# Designing a minibinder for 2-dehydropantoate 2-reductase

The target is 2-dehydropantoate 2-reductase from Desulfacinum hydrothermale.

Target sequence: MDRILDLFQKAEIEAEVSSNIQQVLWSKFLFICGVHGVSTLSRSTLGLVLACPETREILTGVMREVEALARKRGVGLPEGVVEGAMDLAQSYNKRFKPSMLRDLEWRRKTEIEALNGMVVRMARELGVPTPYNEVIYAVMRLENKKIENPVWAGQLAADD

Starting binder: SDEFLKALYVFFKIFGGSPSTPEEIEELYRLFELLFEDDGYDNISFEEFLKLFDAYKEYKKKQ

Computed backbone of the complex, before any changes:
Amino acid sequence: MDRILDLFQKAEIEAEVSSNIQQVLWSKFLFICGVHGVSTLSRSTLGLVLACPETREILTGVMREVEALARKRGVGLPEGVVEGAMDLAQSYNKRFKPSMLRDLEWRRKTEIEALNGMVVRMARELGVPTPYNEVIYAVMRLENKKIENPVWAGQLAADD
Amino acid sequence: SDEFLKALYVFFKIFGGSPSTPEEIEELYRLFELLFEDDGYDNISFEEFLKLFDAYKEYKKKQ
């Protein structure tokens, strides 16, 4: 009796932790893909991204693409997860710069491969459309190439 | 530690599945670092992540 109950309680706790961990990590991934991606693409603080309707729409678009990807992978994200992420973003200091934007401003290689690049690769495998993430990924890959190959970038940007 | 390795395996399973190249592994580790980055507002800390595994120990201890 005690061993059977113990195994049941252990399994219940591990199942609850595993479900919660997936929801927490994917919700955070959704948020940072949006905030880092759009703020860096626009070279703007989070407050500017949110204040401009067009970039705010791109931000929600990036987040909804990640939500769709998570659900395709069987992750039970809470209803209204994007709205919650947007409310959270609105609570940040309006001058907030995510670390990806700061890296770009200092001409350091950005972590685009681990964020929007990962979204694009997973989405291609699963047939999930991610056009907002794809644009961010493409632009930031070019920025990383320019950072890593400044002579190459300088030669192609020269007027003469 | 065993708890750190267990947490890392769970993380890789959640996002990476079966990474097969050094580049894929490095990308997953960089995502791990970004997810646990403290931006001063709303980030899960690695300590909070580990507390999920410690909850089982405290439950058993109180039984």

All structures and outcomes here are computer predictions, judged at the binding interface rather than measured.

## Round 1

Problem: What happens on changing binder Leu31 to Glu and Leu35 to Lys in helix 2, with Phe49 to His and Phe53 to His in helix 3?

Solution: Predicted binding is much weaker, and the binder cannot be placed reliably. Its leucines shared target Phe29, while Phe49 rested against target Ile21. Charged and polar groups probably suit these greasy surfaces poorly. The starting design remains the running best.

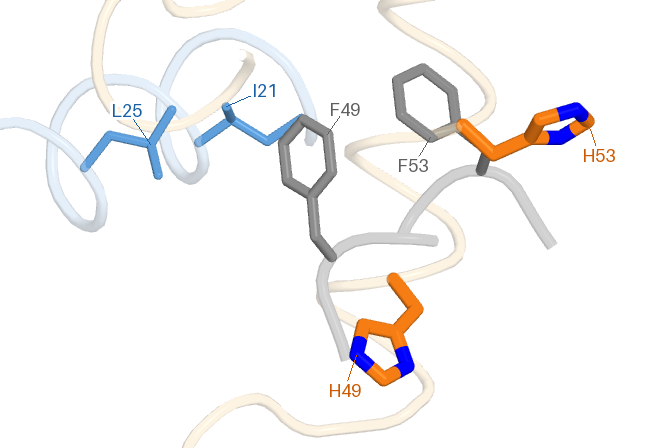
Phe49 to His and Phe53 to His, overlaid on the earlier pose near target Ile21 and Leu25, with old side chains gray, new ones orange and target residues blue. Each close-up shows one of several predicted models, with close polar atoms joined by dashes; the description keeps to bonds found in a majority of the models.

## Round 2

Problem: How does the binder fare with Phe36 to Trp in helix 2 and Tyr56 to Asp in helix 3?

Solution: Predicted affinity is lower. Trp36 meets target Lys28, where Phe36 only grazed target Leu25. Position 56, previously free, now touches target Ile21 and hydrogen-bonds to target Ser18. However, binder Phe15 and Asp39 lose their hydrogen bonds to target Arg73 and Tyr92, which may outweigh the gains. Neither change stays.

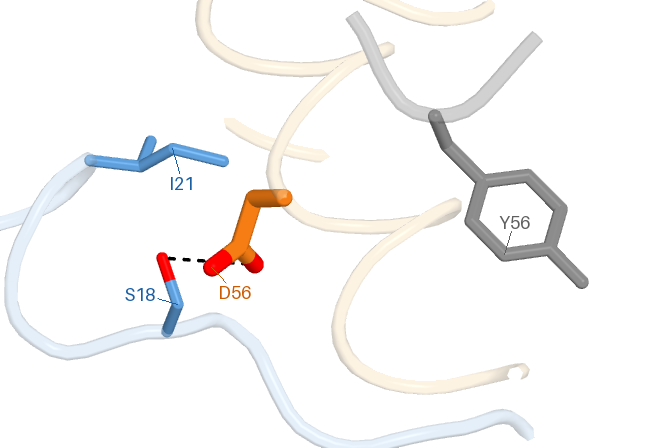
Tyr56 to Asp beside target Ser18 and Ile21, with the old binder overlaid on the new pose.

## Round 3

Problem: What follows from binder Tyr41 to Phe in the loop after helix 2, plus Tyr59 to Trp in helix 3?

Solution: The predicted effect is strongly negative. Phe41 still touches target Tyr92 but, lacking a hydroxyl, loses the hydrogen bond to target Asn93's backbone, which may have anchored the loop. Tyr59 only brushed target Ile13, and Trp59 finds no lasting partner. Both changes are dropped.

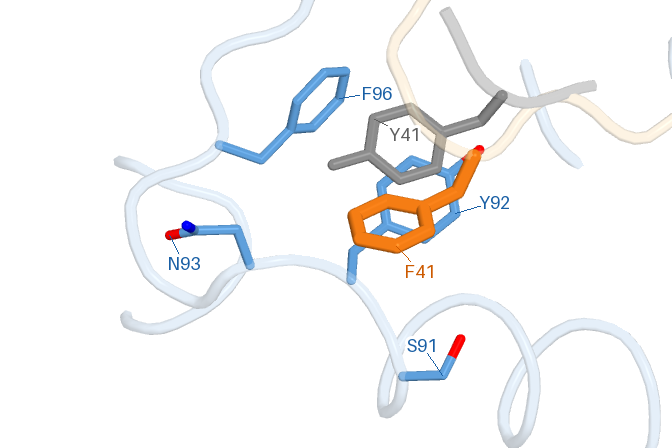
Tyr41 to Phe near target Tyr92, Asn93 and Phe96.

## Round 4

Problem: What comes of binder Val10 to Trp in helix 1 and Leu31 to Trp in helix 2?

Solution: Predicted affinity is far lower, with no dependable placement. Val10 had no regular partner, but Leu31 nestled against target Phe29 and Met118, where tryptophan may be too bulky. The starting design stands.

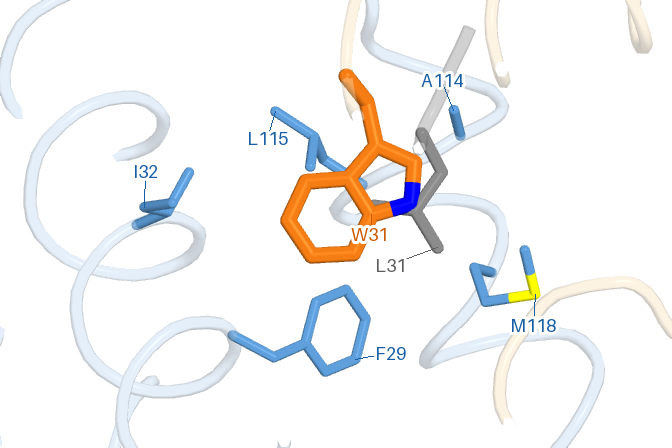
Leu31 to Trp among target Phe29, Ile32, Leu115 and Met118.

## Round 5

Problem: How does binding respond to binder Phe11 to Leu and Phe15 to Tyr in helix 1, with Leu52 to Asn and Tyr59 to His in helix 3?

Solution: Predicted binding is much weaker. The binder shifts, Leu11 scarcely reaches Phe11's partner, target Leu25, and position 15 trades target Leu25, Trp26, Phe29 and Arg73 for Met118. Asn52 moves from target Ile21 to Phe8, and His59 meets target Gln9. Reduced hydrophobic coverage is a plausible cause. Nothing carries forward.

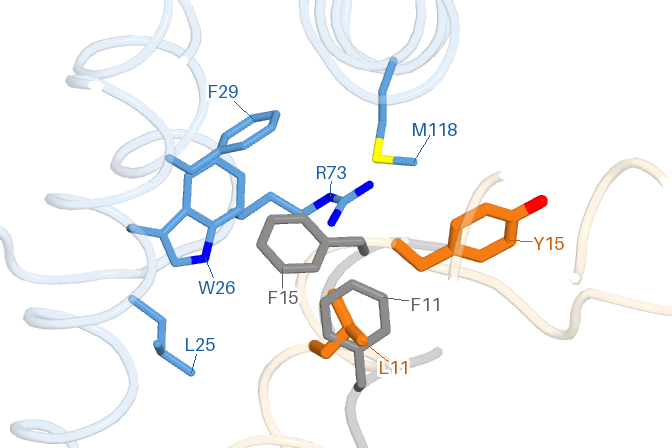
Phe15 to Tyr and Phe11 to Leu near target Leu25, Trp26, Phe29 and Met118.

## Round 6

Problem: What do binder Leu52 to Thr and Phe53 to Gln do in helix 3?

Solution: The predicted effect is negative. Thr52 still touches target Ile21, while position 53 goes from skimming that residue to skimming target Glu16. Hydrogen bonds to target Arg73 and Ser99 disappear elsewhere. The more polar pair may cover Ile21 less well or support the binder's fold poorly. Neither is kept.

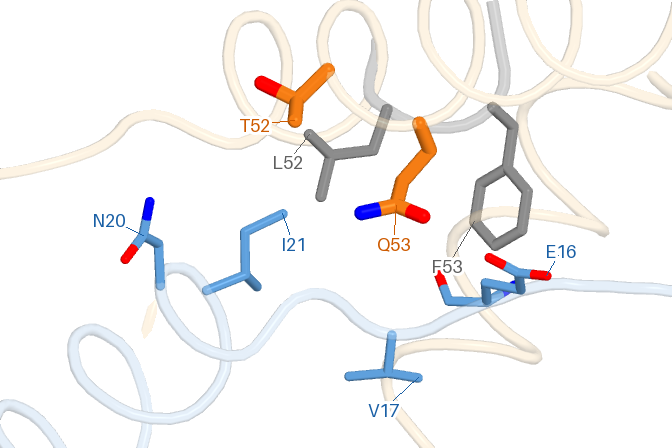
Leu52 to Thr and Phe53 to Gln near target Glu16 and Ile21.

## Round 7

Problem: What results from binder Phe15 to Asn in helix 1 and Tyr41 to Leu in the loop?

Solution: Predicted affinity is much lower, and the binder's position is uncertain. Phe15 covered target Leu25, Trp26 and Phe29, a job that small, polar asparagine probably does badly. Leucine also lacks the hydroxyl Tyr41 offered target Asn93. The running best is unchanged.

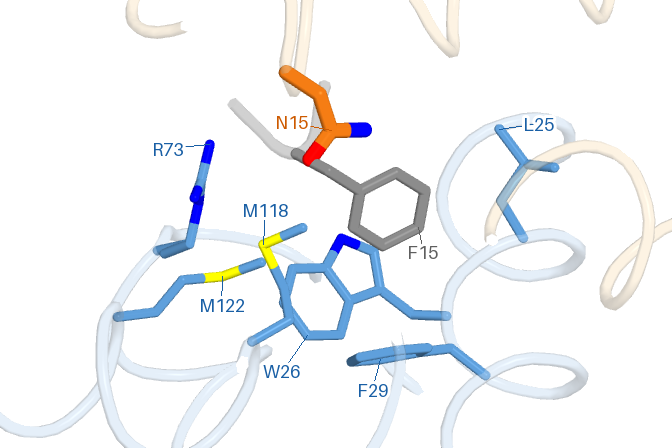
Phe15 to Asn near target Leu25, Trp26 and Phe29.

## Round 8

Problem: How does the binder fare with Tyr9 to Val in helix 1 and Leu34 to Phe in helix 2?

Solution: Predicted binding is stronger. Phe34 keeps leucine's partners, target Glu111 and Leu115, and also reaches target Ile32 and His36, suggesting room for a ring. Val9 meets target Phe8 and Glu12, whereas Tyr9 had no stable contact.

The binder also shifts. Its Lys6 gains target Ala11 and Glu14, and its Val10 gains target Ile21, while its Phe15 leaves target Leu25, Trp26 and Arg73. Neither change can take sole credit, and both enter the new running best.

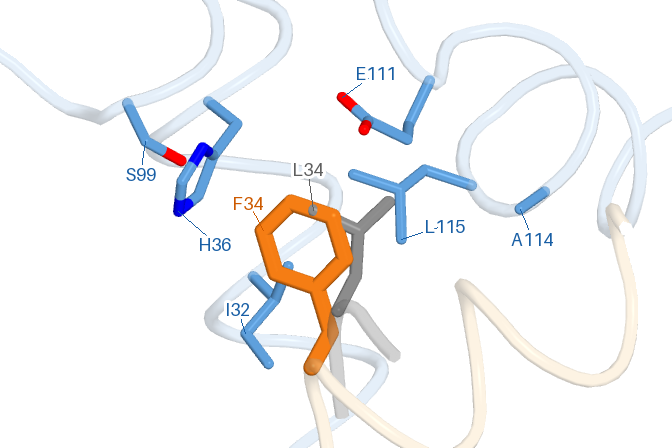
Leu34 to Phe among target Ile32, His36, Glu111 and Leu115.

## Round 9

Problem: What happens with binder Val9 to Asn in helix 1, Glu27 to Tyr and Leu35 to Ile in helix 2, and Lys51 to Met in helix 3?

Solution: The predicted effect is strongly negative. Asn9 loses target Phe8 and Glu12, and Ile35 exchanges packing against target Lys28 and Phe29 for a backbone hydrogen bond to Lys28. Tyr27 removes a like-charge pairing with target Glu113 and Met51 reaches target Met1, apparently without compensating. The binder shifts, its Phe15 returning to target Leu25 and Trp26. Round 8's design stands.

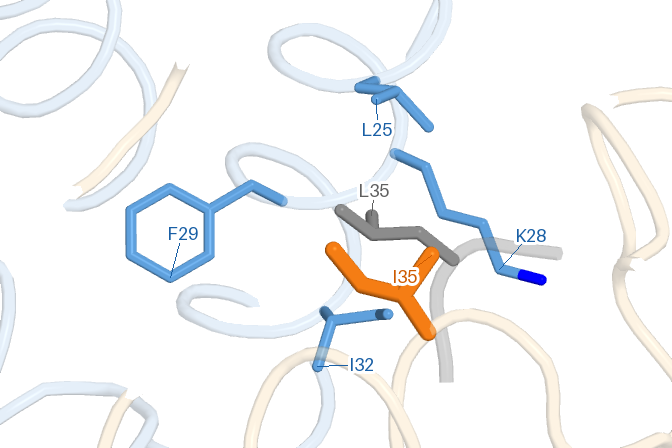
Leu35 to Ile near target Lys28, Phe29 and Ile32.

## Round 10

Problem: What follows from binder Glu27 to His, Arg30 to Trp and Leu31 to Tyr in helix 2, plus Asp39 to Gly in the loop?

Solution: Predicted binding is far weaker, and no trustworthy arrangement emerges. Glycine cannot keep Asp39's salt bridge to target Lys28. The new rings may crowd target Glu113, Glu111 and the Phe29–Met118 patch, which binder Glu27, Arg30 and Leu31 respectively touched. All are discarded.

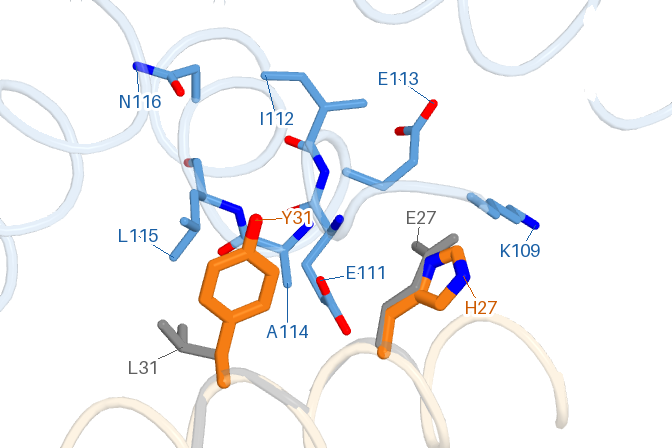
Leu31 to Tyr and Glu27 to His, overlaid on the earlier pose near target Glu111, Glu113 and Leu115.

## Round 11

Problem: What comes of binder Leu5 to Glu and Val9 to Glu in helix 1, Leu28 to Ala in helix 2, and Asp39 to Asn in the loop?

Solution: Predicted affinity is much lower. The binder moves, and positions 5 and 9 lose target Leu7, Phe8 and Glu12. Glutamates probably suit this greasy, acid-edged surface badly. Ala28 gives up a faint contact with target Met118, and neutral Asn39 forfeits the salt bridge to target Lys28. None is retained.

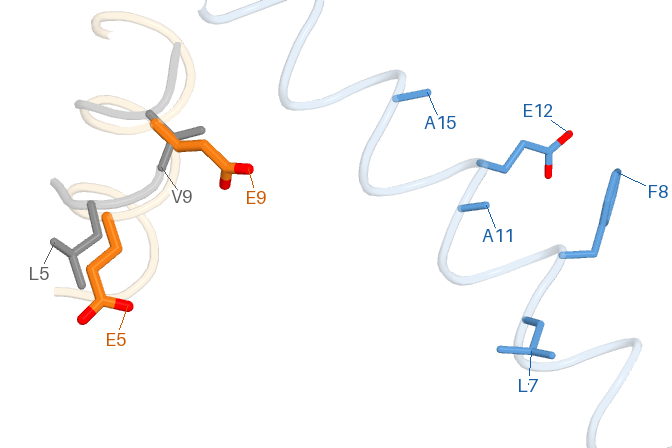
Val9 to Glu and Leu5 to Glu near target Leu7, Phe8 and Glu12.

## Round 12

Problem: How does binding respond to binder Arg30 to Val in helix 2 and Tyr59 to Phe in helix 3?

Solution: Predicted binding is much weaker. Val30 keeps target Glu111 and adds Ala114, but Phe59 loses target Gln9 and Glu12 as the binder shifts. Those polar partners may favor tyrosine's hydroxyl. Round 8's design remains the running best.

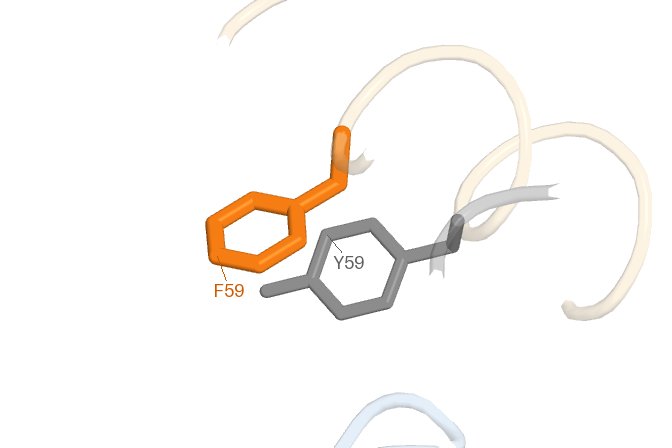
Tyr59 to Phe, with the old binder overlaid on the new pose and no target residue near enough to draw.

## Round 13

Problem: What results from binder Ala7 to Tyr in helix 1, Arg30 to Thr in helix 2, and Leu52 to Ile and Tyr56 to Phe in helix 3?

Solution: Predicted affinity is higher. Ala7 hardly reached target Ile21 and Leu25, whereas Tyr7 lies against both and Val24, plausibly filling a hydrophobic gap. Thr30 keeps target Glu111 and adds Ala114, much as valine did. Phe56 retains target Phe8, while Ile52 loosens its hold there. Individual contributions are unresolved, and all four changes enter the running best.

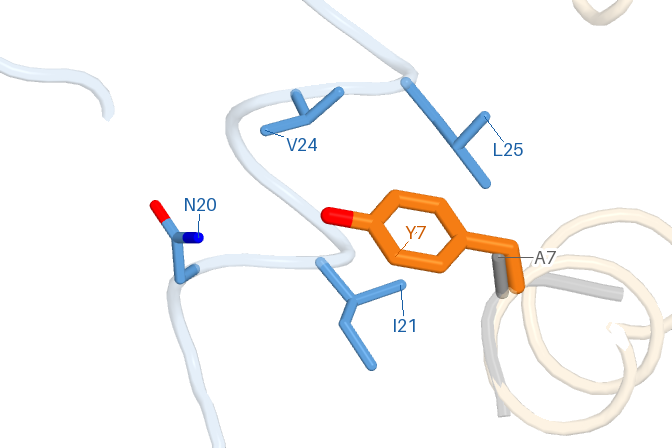
Ala7 to Tyr beside target Ile21, Val24 and Leu25.

## Round 14

Problem: What do binder Leu5 to Met in helix 1 and Tyr59 to Phe in helix 3 do together?

Solution: The predicted effect is strongly negative, leaving the binder without a credible position. Its Leu5 sat against target Leu7, Phe8 and Ala11, and its Tyr59 hydrogen-bonded to target Glu12. Phenylalanine cannot make that bond, and flexible methionine may fit less snugly. Both are dropped.

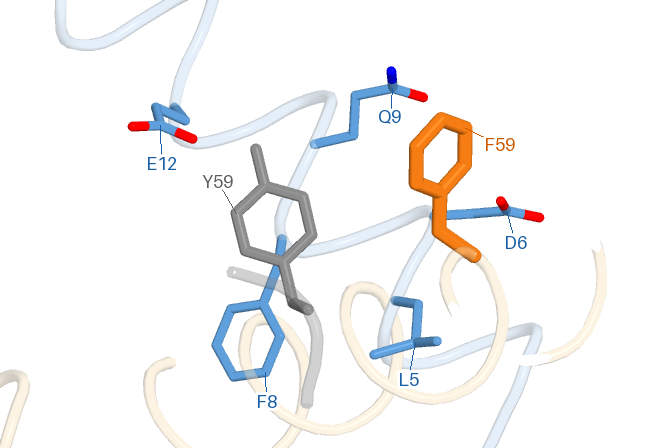
Tyr59 to Phe, overlaid on the earlier pose near target Phe8, Gln9 and Glu12.

## Round 15

Problem: What happens with binder Val10 to Thr in helix 1 and Gly17 to Lys in the following loop?

Solution: Predicted binding is far weaker, with no reliable placement. Val10 lay among target Ile21, Gln22 and Leu25, where a hydroxyl may be costly to bury. Gly17 had no lasting target contact, so contacts cannot explain any part it plays. Round 13's design stands.

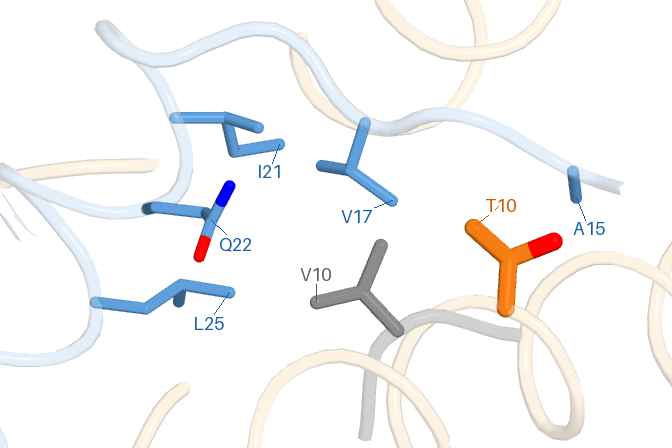
Val10 to Thr near target Ile21, Gln22 and Leu25.

## Round 16

Problem: How does the binder fare with Leu5 to Met in helix 1 and Glu27 to Asp in helix 2?

Solution: Predicted affinity is much lower. Asp27 keeps both the salt bridge to target Arg121 and the like-charge neighbor, target Glu113. Met5 holds target Leu7 but loses Phe8 and Ala11, and the binder shifts, its Tyr7 leaving target Ile21. Methionine is a suspect, though never tested alone. Neither change stays.

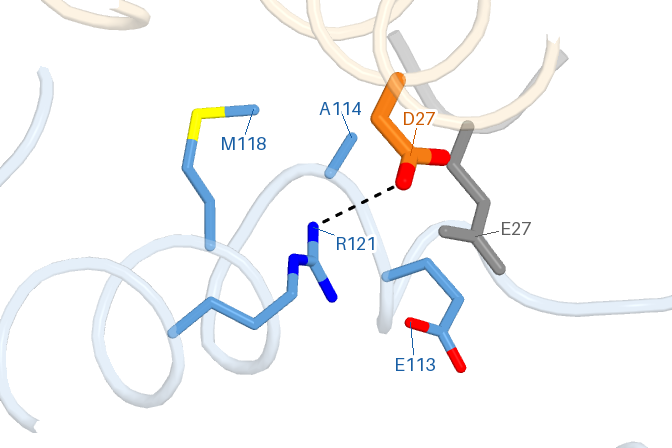
Glu27 to Asp near target Glu113 and Arg121.

## What the predictions favor

Round 13's design is the overall best, with a confidently modelled interface and much stronger predicted binding than the start. It carries Ala7 to Tyr, Tyr9 to Val, Arg30 to Thr, Leu34 to Phe, Leu52 to Ile and Tyr56 to Phe.

Final binder: SDEFLKYLVVFFKIFGGSPSTPEEIEELYTLFEFLFEDDGYDNISFEEFLKIFDAFKEYKKKQ

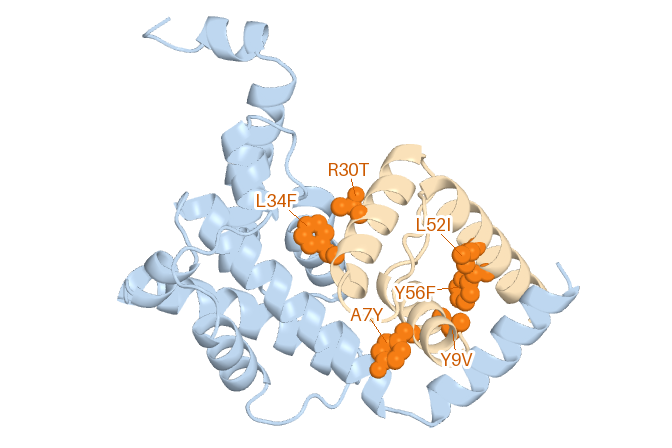
The final complex, with the target pale blue, the binder pale orange and side chains differing from the start as orange spheres.

Since changes always came in groups, each preference is an inference. The predictions favor broad hydrophobic coverage. Around target Phe8, that means binder Leu5, Val9 and Phe56. Around target Ile21 and Leu25, it means a ring at binder position 7 and valine at 10. Target Phe29 suits binder Phe15, Leu31 and Leu35, and the site by target Ile32, His36 and Leu115 suits Phe34.

At the edges, they favor complementary polar groups: binder Tyr59, Lys13 and Lys60 at target Glu12, binder Asp39 at target Lys28, and binder Glu27 at target Arg121.

They disfavor charged or polar replacements at the hydrophobic positions, large rings at binder position 31, and loss of Tyr59's hydroxyl. Even mild substitutions, such as methionine at binder position 5, call for caution when they accompany a shift of the whole binder.